The target is a DUF433 domain-containing protein from Bryobacterales.

Target sequence: MADTITNSTVDWTQCELIECVPGKVSGRPVVRGTRIMPDAIAGSYELGESIKELQAGFPTLTEAQIIRLIDFARQHHS

Starting antibody Fv, numbered sequentially along each chain: VH: QVQLQQSGAELVKPGASVKLSCKASGYTVHYSFMQWVKQRPGQGLEWIGEINLFNLDINYNQKFKGKATLTVDTSSSTAYMQLSSLTSEDSAVYYCANGQDYPAYWGQGTTLTVSS VL: DVVMTQTPLSLPVSLGDQASISCRSSQSLLDSNGDSTLHWYLQKPGQSPKLLIYKASNRYSGVPDRFSGSGSGTDFTLKISRVEAEDLGVYFCSQQVNDSLTFGGGTKLEIK

This is the structural model for those sequences.
């Protein structure tokens, strides 16, 4: 399960929570307004971190954002 | 939570190279950044560069290109910084710092003394 | 590069005083959410920096409520409502709006 997410076939550019900005994490997908790679959320969840643990580790993200990122990765995982 | 353990103090001669280490523990660091920061005695913090621990992309402060080389061993969760062609100007405490959105966790620092 | 300018460089206080430290950036630090990507650290003597405030005004876990951050865009302030001995050290602001991390020059909070 975790290996599938960490081998990353998710096209994050279709997620409404994601932006790509030149010069910010080399233009790679990040959560809007942050340097957080969405794989940090989806990958950590697949490795067994709870929603509560993710909120504590990413205090700038809401529970709804965390859940949305996890769901997006699952729906768009090829 | 993340803990960062840096390698011990180094005393080296001018012209040599040194490789400093920073071992991360407490969770998977594959989805974060490792920052390296220099602090000379009595002075402020100077950013050296960062390595993206997820995809291995590296961003250097232009001042440290050619001086610092950042690498990581993902199997041991250990980041490294090699400093080359050492001079007395390289004598400093070097910190690693880790975070996803901002540096939240800092190592204890490694003191490097370059002395003839 | 974004230049971070801190004032004052040295701030002598008596215990119990209010302290105020300024940080200015050469560019706006606003992100796409309207938050400012400015962080404050305290480095106590002989120690590594510790995070106090993230995104201008949010206290990091375990930071006493006597610390507060304010400001937006390019002008930021860190306030300590009643300075205690454990608050002494050097305060740094920092930013990483793009792929470069930069720090202010530091403000040394010391006993008068």
């Amino acid at each position: 399960m975790a290996d599938t997410i960490t081998n990353s076939t998710v096209d994050w550019t279709q997620c409404e929570l994601i932006e790509c900005v030149p010069g910010k994490v080399s233009g790679r997908p990040v959560v809007r307004g942050t340097r957080i790679m969405p794989d940090a959320i989806a990958g950590s969840y697949e490795l067994g971190e709870s929603i509560k643990e993710l909120q504590a580790g990413f205090p700038t993200l809401t529970e709804a954002q965390i859940i949305r990122l996890i769901d997006f990765a699952r729906q768009h995982h090829s | 939570q993340v803990q960062l353990q840096q390698s011990g103090a180094e005393l080296v001669k001018p012209g040599a190279s040194v490789k400093l280490s920073c071992k991360a523990s407490g969770y998977t660091v594959h989805y974060s950044f490792m920052q390296w920061v220099k602090q000379r005695p009595g002075q402020g913090l100077e950013w050296i560069g960062e390595i993206n621990l997820f995809n291995l992309d590296i961003n250097y402060n232009q001042k440290f290109k050619g001086k610092a080389t950042l690498t990581v061993d993902t199997s041991s969760s250990t980041a490294y910084m090699q400093l080359s062609s050492l001079t007395s100007e390289d004598s400093a405490v070097y910190y690693c710092a880790n975070g996803q959105d901002y540096p939240a966790y800092w190592g204890q620092g490694t003191t490097l003394t370059v002395s003839s | 590069d974004v230049v971070m300018t801190q004032t004052p460089l040295s701030l002598p206080v008596s215990l119990g005083d209010q302290a105020s430290i300024s940080c200015r950036s050469s560019q706006s630090l606003l992100d796409s959410n309207g938050d400012s990507t400015l962080h404050w650290y305290l480095q106590k003597p002989g120690q590594s920096p510790k995070l106090l405030i993230y995104k201008a005004s949010n206290r990091y876990s375990g930071v006493p409520d006597r610390f507060s951050g304010s400001g937006s865009g390019t002008d930021f302030t860190l306030k300590i409502s009643r300075v205690e001995a454990e608050d002494l050290g050097v305060y740094f602001c920092s930013q990483q709006v793009n792929d470069s991390l930069t720090f202010g020059g530091g403000t040394k909070l010391e006993i008068k």

All structures and binding outcomes here are computed predictions, not measurements.

The first round pairs heavy D57→E with light S32→T, and predicted binding is essentially unchanged. In CDR-H2, the longer acid keeps the salt bridge to target R28 and adds packing against it, while heavy N55 loses its contact there. In CDR-L1, threonine preserves the serine's hydrogen bonds to target E19 and the G33 backbone. The starting design remains the incumbent.

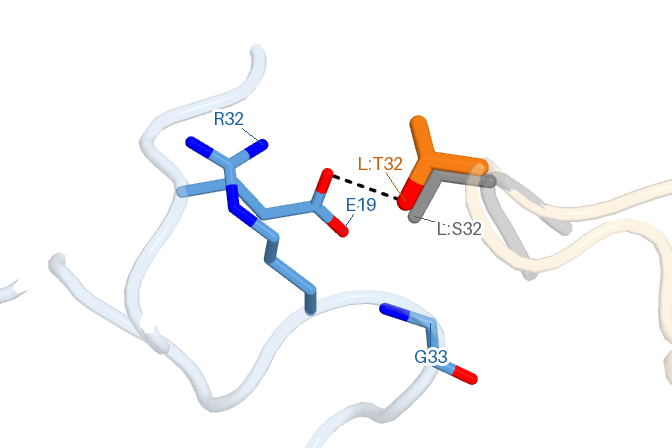
Light S32→T near target E19, R32 and G33, with the old side chain gray, the new one orange and target residues blue. Each close-up shows one of several predicted models, with close polar atoms joined by dashes; the description keeps to bonds found in a majority of the models.

Heavy D101→S, in CDR-H3, is predicted to boost binding. Both side chains hydrogen-bond to the backbone of target R35, but the aspartate lies against T34 and I36, the serine against T34 and R35. Heavy Y31 trades target D39 and G43 for F58 and a hydrogen bond to S44, and heavy F54 reaches target A40. A small, neutral hydroxyl may serve this backbone site without the cost of burying a charge. The serine variant becomes the incumbent.

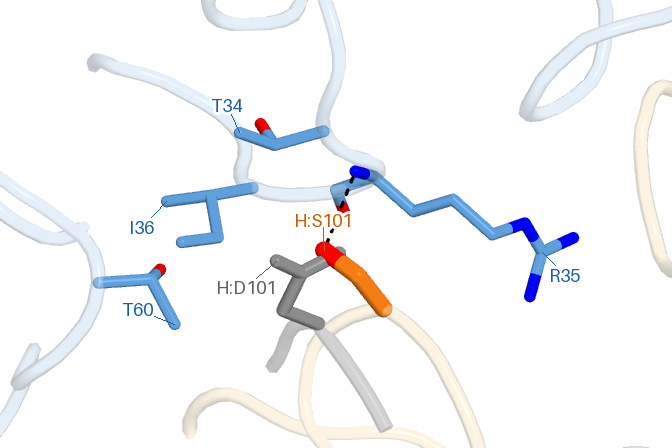
Heavy D101→S beside target T34, R35, I36 and T60.

With light N98→H, predicted affinity stays about the same. The asparagine, in CDR-L3, only grazes target P22, G23 and R35, whereas the histidine rests against G23. This position seems peripheral, and the replacement is not kept.

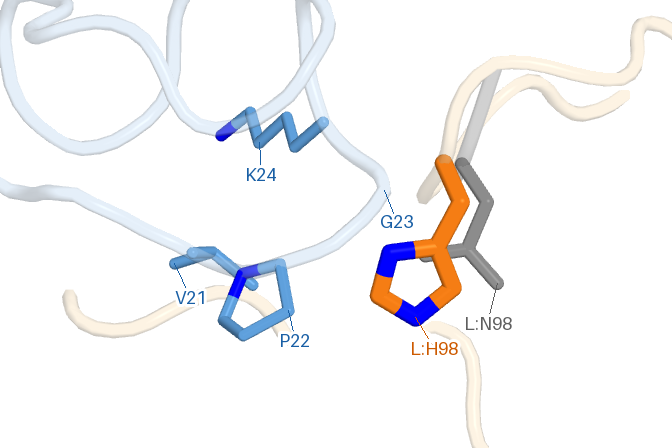
Light N98→H beside target V21, P22, G23 and K24.

Heavy E50→W is predicted to destabilize the complex greatly. The CDR-H2 glutamate forms a salt bridge with target R35, while the tryptophan finds no lasting contact with the target. Light N98 gains a backbone hydrogen bond to R35, and light D99 slips off target V25. A bulky, neutral ring is apparently no substitute for a countercharge to this arginine, and the incumbent stands.

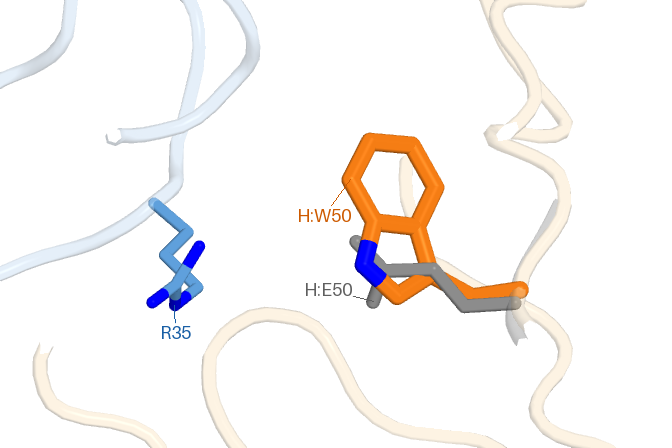
Heavy E50→W shown with target R35.

The next round tries heavy T28→S in CDR-H1, with no appreciable change in predicted binding. The serine keeps the threonine's contact with target G57 and adds a hydrogen bond to its backbone, while heavy Y31 gains one to target E49. Such bonds can simply replace bonds to water, which may be why they bring no advantage. Threonine stays.

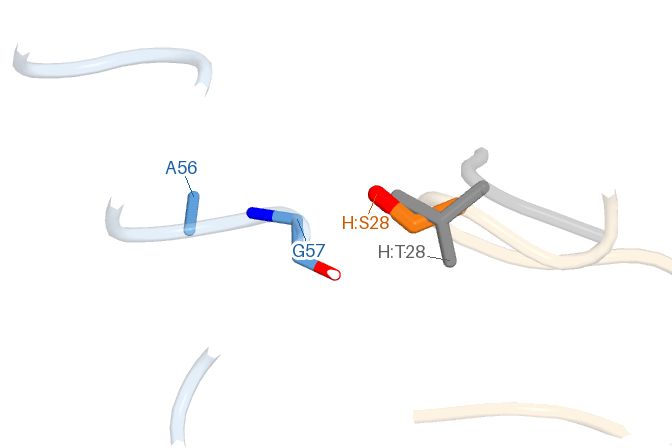
Heavy T28→S near target A56 and G57.

After heavy S101→A, predicted affinity is far lower. Removing the hydroxyl removes the hydrogen bond to the target R35 backbone, and the alanine makes no persistent contact. Heavy Q100 also leaves target I36, and light N33 stops packing against target R32. Smallness alone therefore does not explain the serine's advantage; its hydrogen bond probably anchors the loop. Serine is retained.

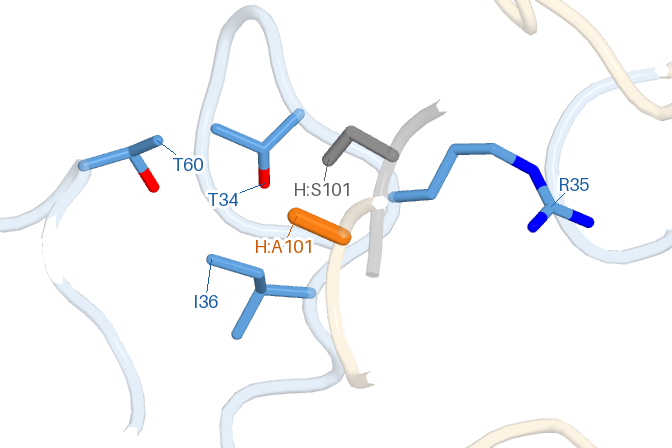
Heavy S101→A beside target T34, R35, I36 and T60.

A design carrying heavy Y31→F and heavy N55→K is predicted to bind more tightly. In CDR-H1, phenylalanine gives up the hydrogen bond to target S44 but keeps the ring against A40 and F58. In CDR-H2, where asparagine only brushed the surface, lysine lies along target R28 and M37 and forms a salt bridge with D39, despite the nearby positive charge of R28. Heavy Y27 also meets target E49, and heavy D57 hydrogen-bonds to target S26. The salt bridge is a plausible contributor, but the replacements cannot be credited separately. Both pass into the new incumbent.

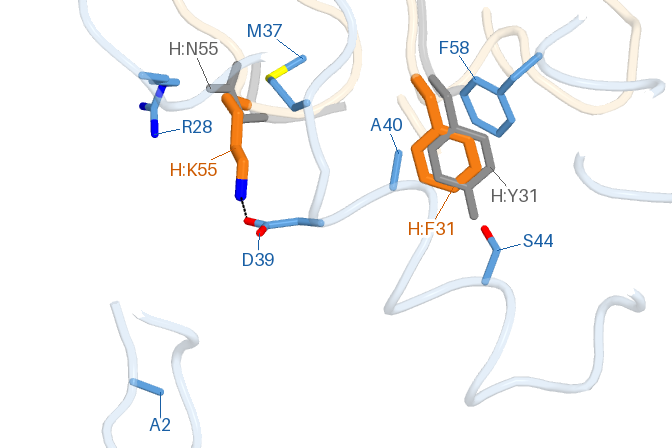
Heavy Y31→F and heavy N55→K among target A2, R28, M37, D39, A40, S44 and F58.

Heavy K55→N and heavy S101→D together restore the starting residues at those positions, and predicted binding is reduced. The asparagine touches target R28 but loses M37 and the D39 salt bridge. The aspartate keeps the bond to the target R35 backbone while lying against T34 and I36. The surrounding contacts shift too: heavy F31 moves from target F58 to D39 and G43, heavy T28 leaves target G57, and heavy F54 leaves target A40. Either reversion could contribute, and neither is kept.

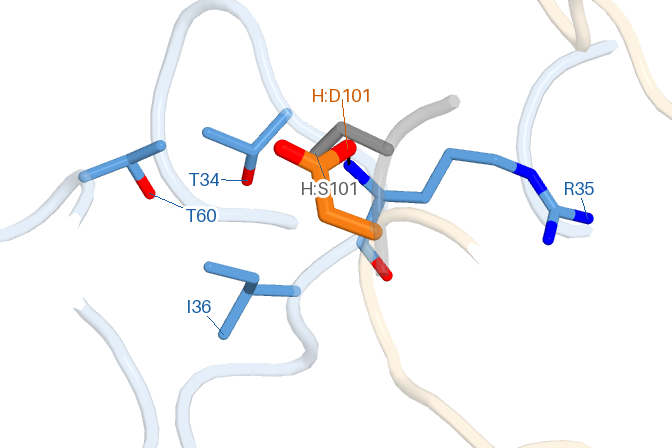
Heavy S101→D beside target T34, R35, I36 and T60.

Heavy N52→V, in CDR-H2, is predicted to diminish binding sharply. Both residues sit against target M37, so the direct contact does not explain the result. Elsewhere, heavy D57 loses its hydrogen bond to target S26, and heavy T28 and F31 lose target G57 and F58, respectively. Asparagine may support a loop shape that a branched, nonpolar residue cannot. The incumbent is unchanged.

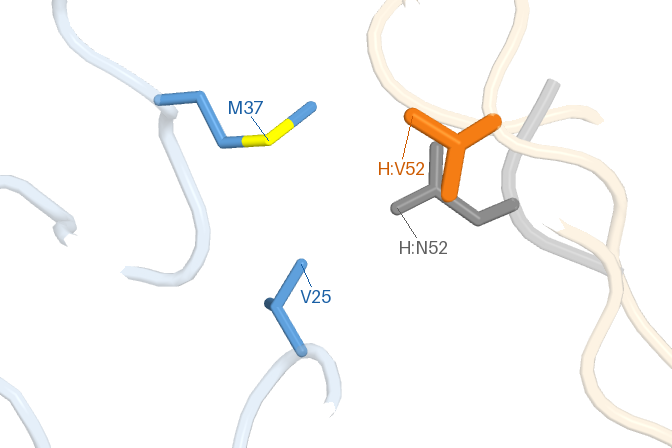
Heavy N52→V near target V25 and M37.

Combining heavy S101→E with light K55→S gives lower predicted affinity. The glutamate reaches target T34, I36 and T60, hydrogen-bonding to T60 instead of the R35 backbone. In CDR-L2, the short serine loses the lysine's bond to the target G33 backbone and scarcely reaches T60. Heavy T28, F31 and F54 shift as they did with the paired reversions. Either lost backbone bond could matter, and the pair is set aside.

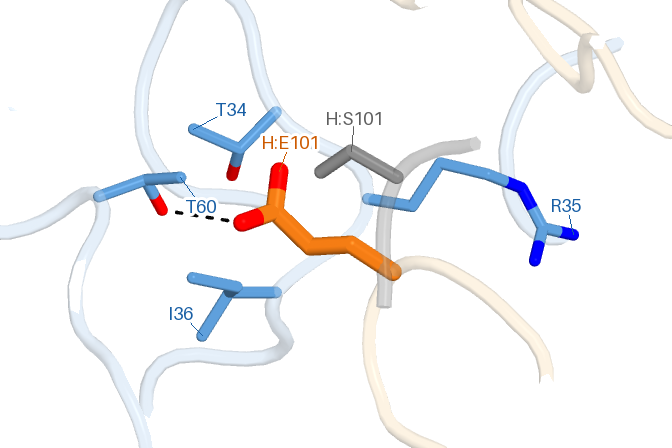
Heavy S101→E beside target T34, R35, I36 and T60.

With heavy D57→E and heavy S101→D, the antibody is predicted to bind more weakly. The glutamate preserves the hydrogen bond to target S26 and the salt bridge to R28. The aspartate still bonds to the target R35 backbone but packs against T34 rather than R35, and the shift of heavy T28, F31 and F54 recurs. Since heavy E57 was tolerated in the first round and serine outperformed aspartate in the second, heavy D101 is the likelier cause. The incumbent holds.

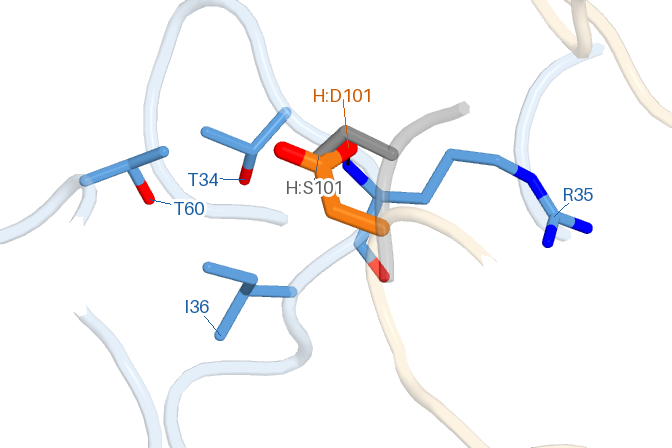
Heavy S101→D with target T34, R35, I36 and T60.

Another round joins heavy Q100→I to light N33→S, and predicted binding is greatly reduced. In CDR-H3, isoleucine keeps the contacts with target I36 and F58 but cannot make the glutamine's hydrogen bond to the G57 backbone. In CDR-L1, serine loses the asparagine's bond to the target R32 backbone and only skims R32 and G33. Both amides seem suited to reaching backbone partners, although their shares of the loss are unknown. Both are retained.

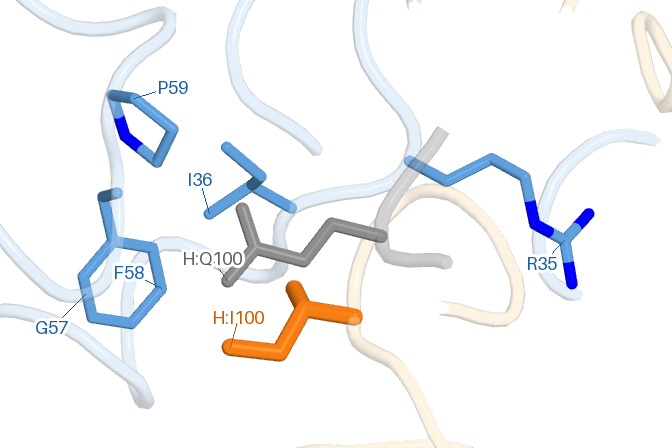
Heavy Q100→I near target R35, I36, G57, F58 and P59.

Heavy Y27→M with heavy F33→Y, both in CDR-H1, is predicted to destabilize the complex. The methionine keeps target E49 but loses G57. The new tyrosine stays against target V25 and R35, adding M37 and a hydrogen bond to the R35 backbone. Heavy T28, F31 and F54 again lose their contacts with target G57, F58 and A40. Local gains may thus come at a cost to the wider fit, though neither replacement can be singled out. Neither is carried forward.

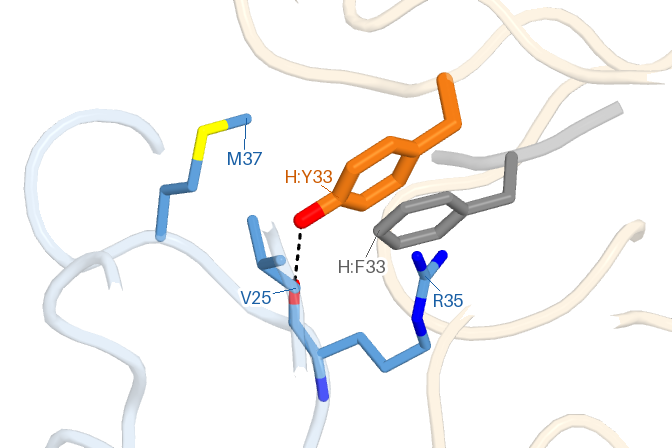
Heavy F33→Y beside target V25, R35 and M37.

Heavy E50→Q leaves predicted affinity much lower. The model can no longer place the antibody reliably on the target, so there are no new contacts to interpret. Glutamine has nearly the shape of glutamate but lacks the charge for a salt bridge with target R35. Together with the tryptophan result, this points to the charge as the important feature, and glutamate stays.

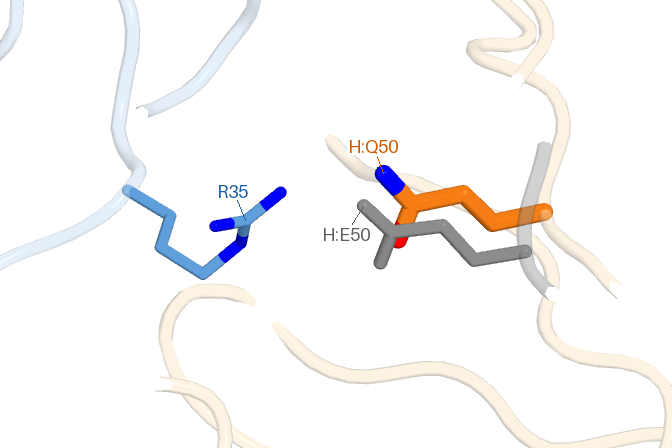
Heavy E50→Q shown with target R35.

With heavy D57→V, the design is predicted to bind far more weakly. Valine touches target V25 and R28 but forfeits the aspartate's hydrogen bond to S26 and salt bridge to R28. Heavy K55 gains a backbone hydrogen bond to R28, evidently without making up the difference. Given that glutamate was tolerated earlier, an acidic group seems to matter more than exact length. The incumbent keeps its aspartate.

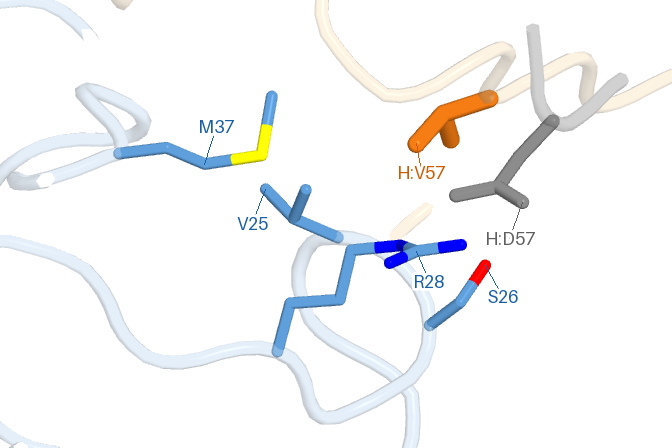
Heavy D57→V among target V25, S26, R28 and M37.

Heavy K55→F paired with light N98→D is predicted to diminish binding. The ring preserves contact with target R28 and M37 and removes the positive charge near R28, but it sacrifices the salt bridge to D39. Light D98 gains a backbone hydrogen bond to target R35, and heavy T28, F31 and F54 shift once more. The result fits a useful role for the lysine's charge without isolating it, and the pair is not adopted.

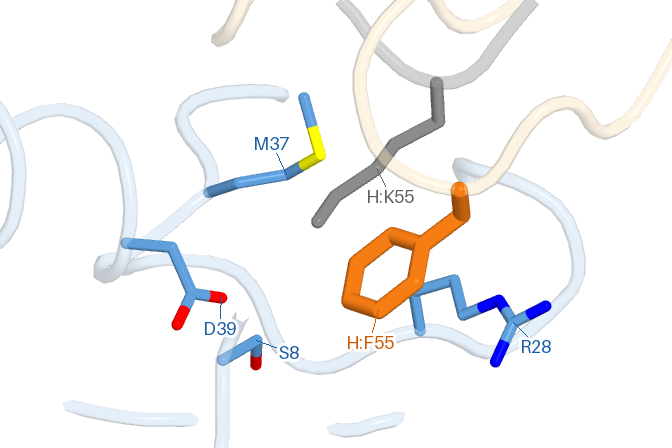
Heavy K55→F near target S8, R28, M37 and D39.

For heavy F33→A, predicted binding is severely reduced, and no dependable bound arrangement emerges. The phenylalanine lies against target V25 and R35. A methyl group cannot fill the same space, so the loss probably reflects missing nonpolar packing beside the arginine. Phenylalanine is kept.

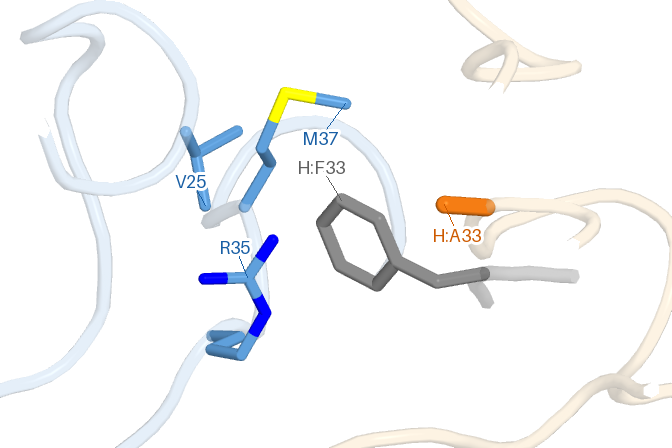
Heavy F33→A beside target V25, R35 and M37.

Heavy F33→P is predicted to destabilize the complex greatly, again leaving the binding geometry uncertain. Proline lacks the broad aromatic face that meets target V25 and R35, and it may also distort CDR-H1. Since alanine fares similarly, loss of the ring is the simplest shared explanation. The incumbent stands.

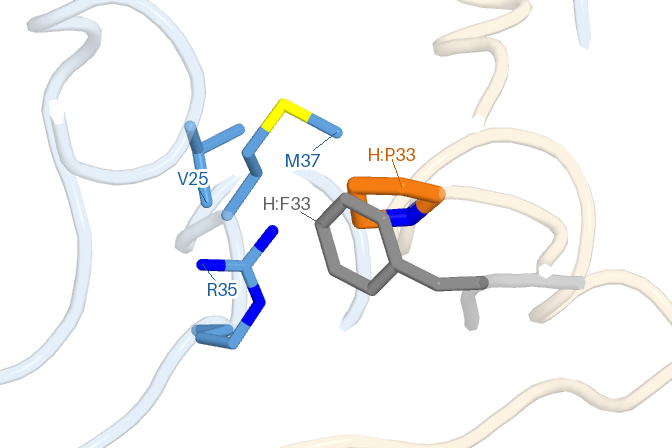
Heavy F33→P beside target V25, R35 and M37.

The best design overall is the incumbent from the seventh round, carrying heavy Y31→F, N55→K and D101→S. Its interface is modelled with confidence, and it is predicted to bind more tightly than the starting antibody.

Final sequence: VH: QVQLQQSGAELVKPGASVKLSCKASGYTVHFSFMQWVKQRPGQGLEWIGEINLFKLDINYNQKFKGKATLTVDTSSSTAYMQLSSLTSEDSAVYYCANGQSYPAYWGQGTTLTVSS VL: DVVMTQTPLSLPVSLGDQASISCRSSQSLLDSNGDSTLHWYLQKPGQSPKLLIYKASNRYSGVPDRFSGSGSGTDFTLKISRVEAEDLGVYFCSQQVNDSLTFGGGTKLEIK

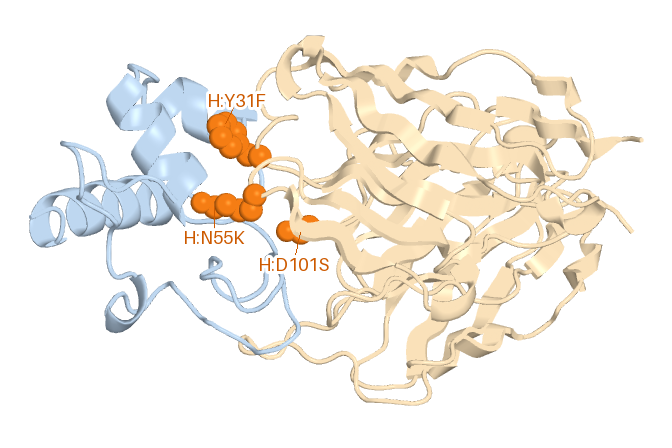
The whole final complex, with the target pale blue, the binder pale orange and side chains that differ from the start as orange spheres.

The predictions favor a binder organized around target R35: an acid at heavy 50 for its charge, a phenylalanine at heavy 33 against it and V25, and a small hydroxyl at heavy 101 for its backbone. Light D99 adds a further salt bridge to R35 and binds the target backbone from G23 to S26, though it was never varied. Nearby, they favor an acid at heavy 57 for target R28 and S26, and asparagine at heavy 52 beside target M37.

With less certainty, because these were changed in pairs, they favor lysine at heavy 55 for target D39 and phenylalanine at heavy 31 against target A40 and F58. The same caution applies to heavy Q100, light N33 and light K55, whose polar side chains reach the target backbone at G57, R32 and G33, respectively.

The changes to avoid are neutralizing heavy 50 or 57, removing the ring at heavy 33, putting valine at heavy 52, and placing alanine or, probably, an acid at heavy 101. Heavy 28, light 32 and light 98 appear to tolerate modest changes without benefit. Predicted affinity depends less on adding contacts than on preserving charge pairs, backbone hydrogen bonds and aromatic packing together.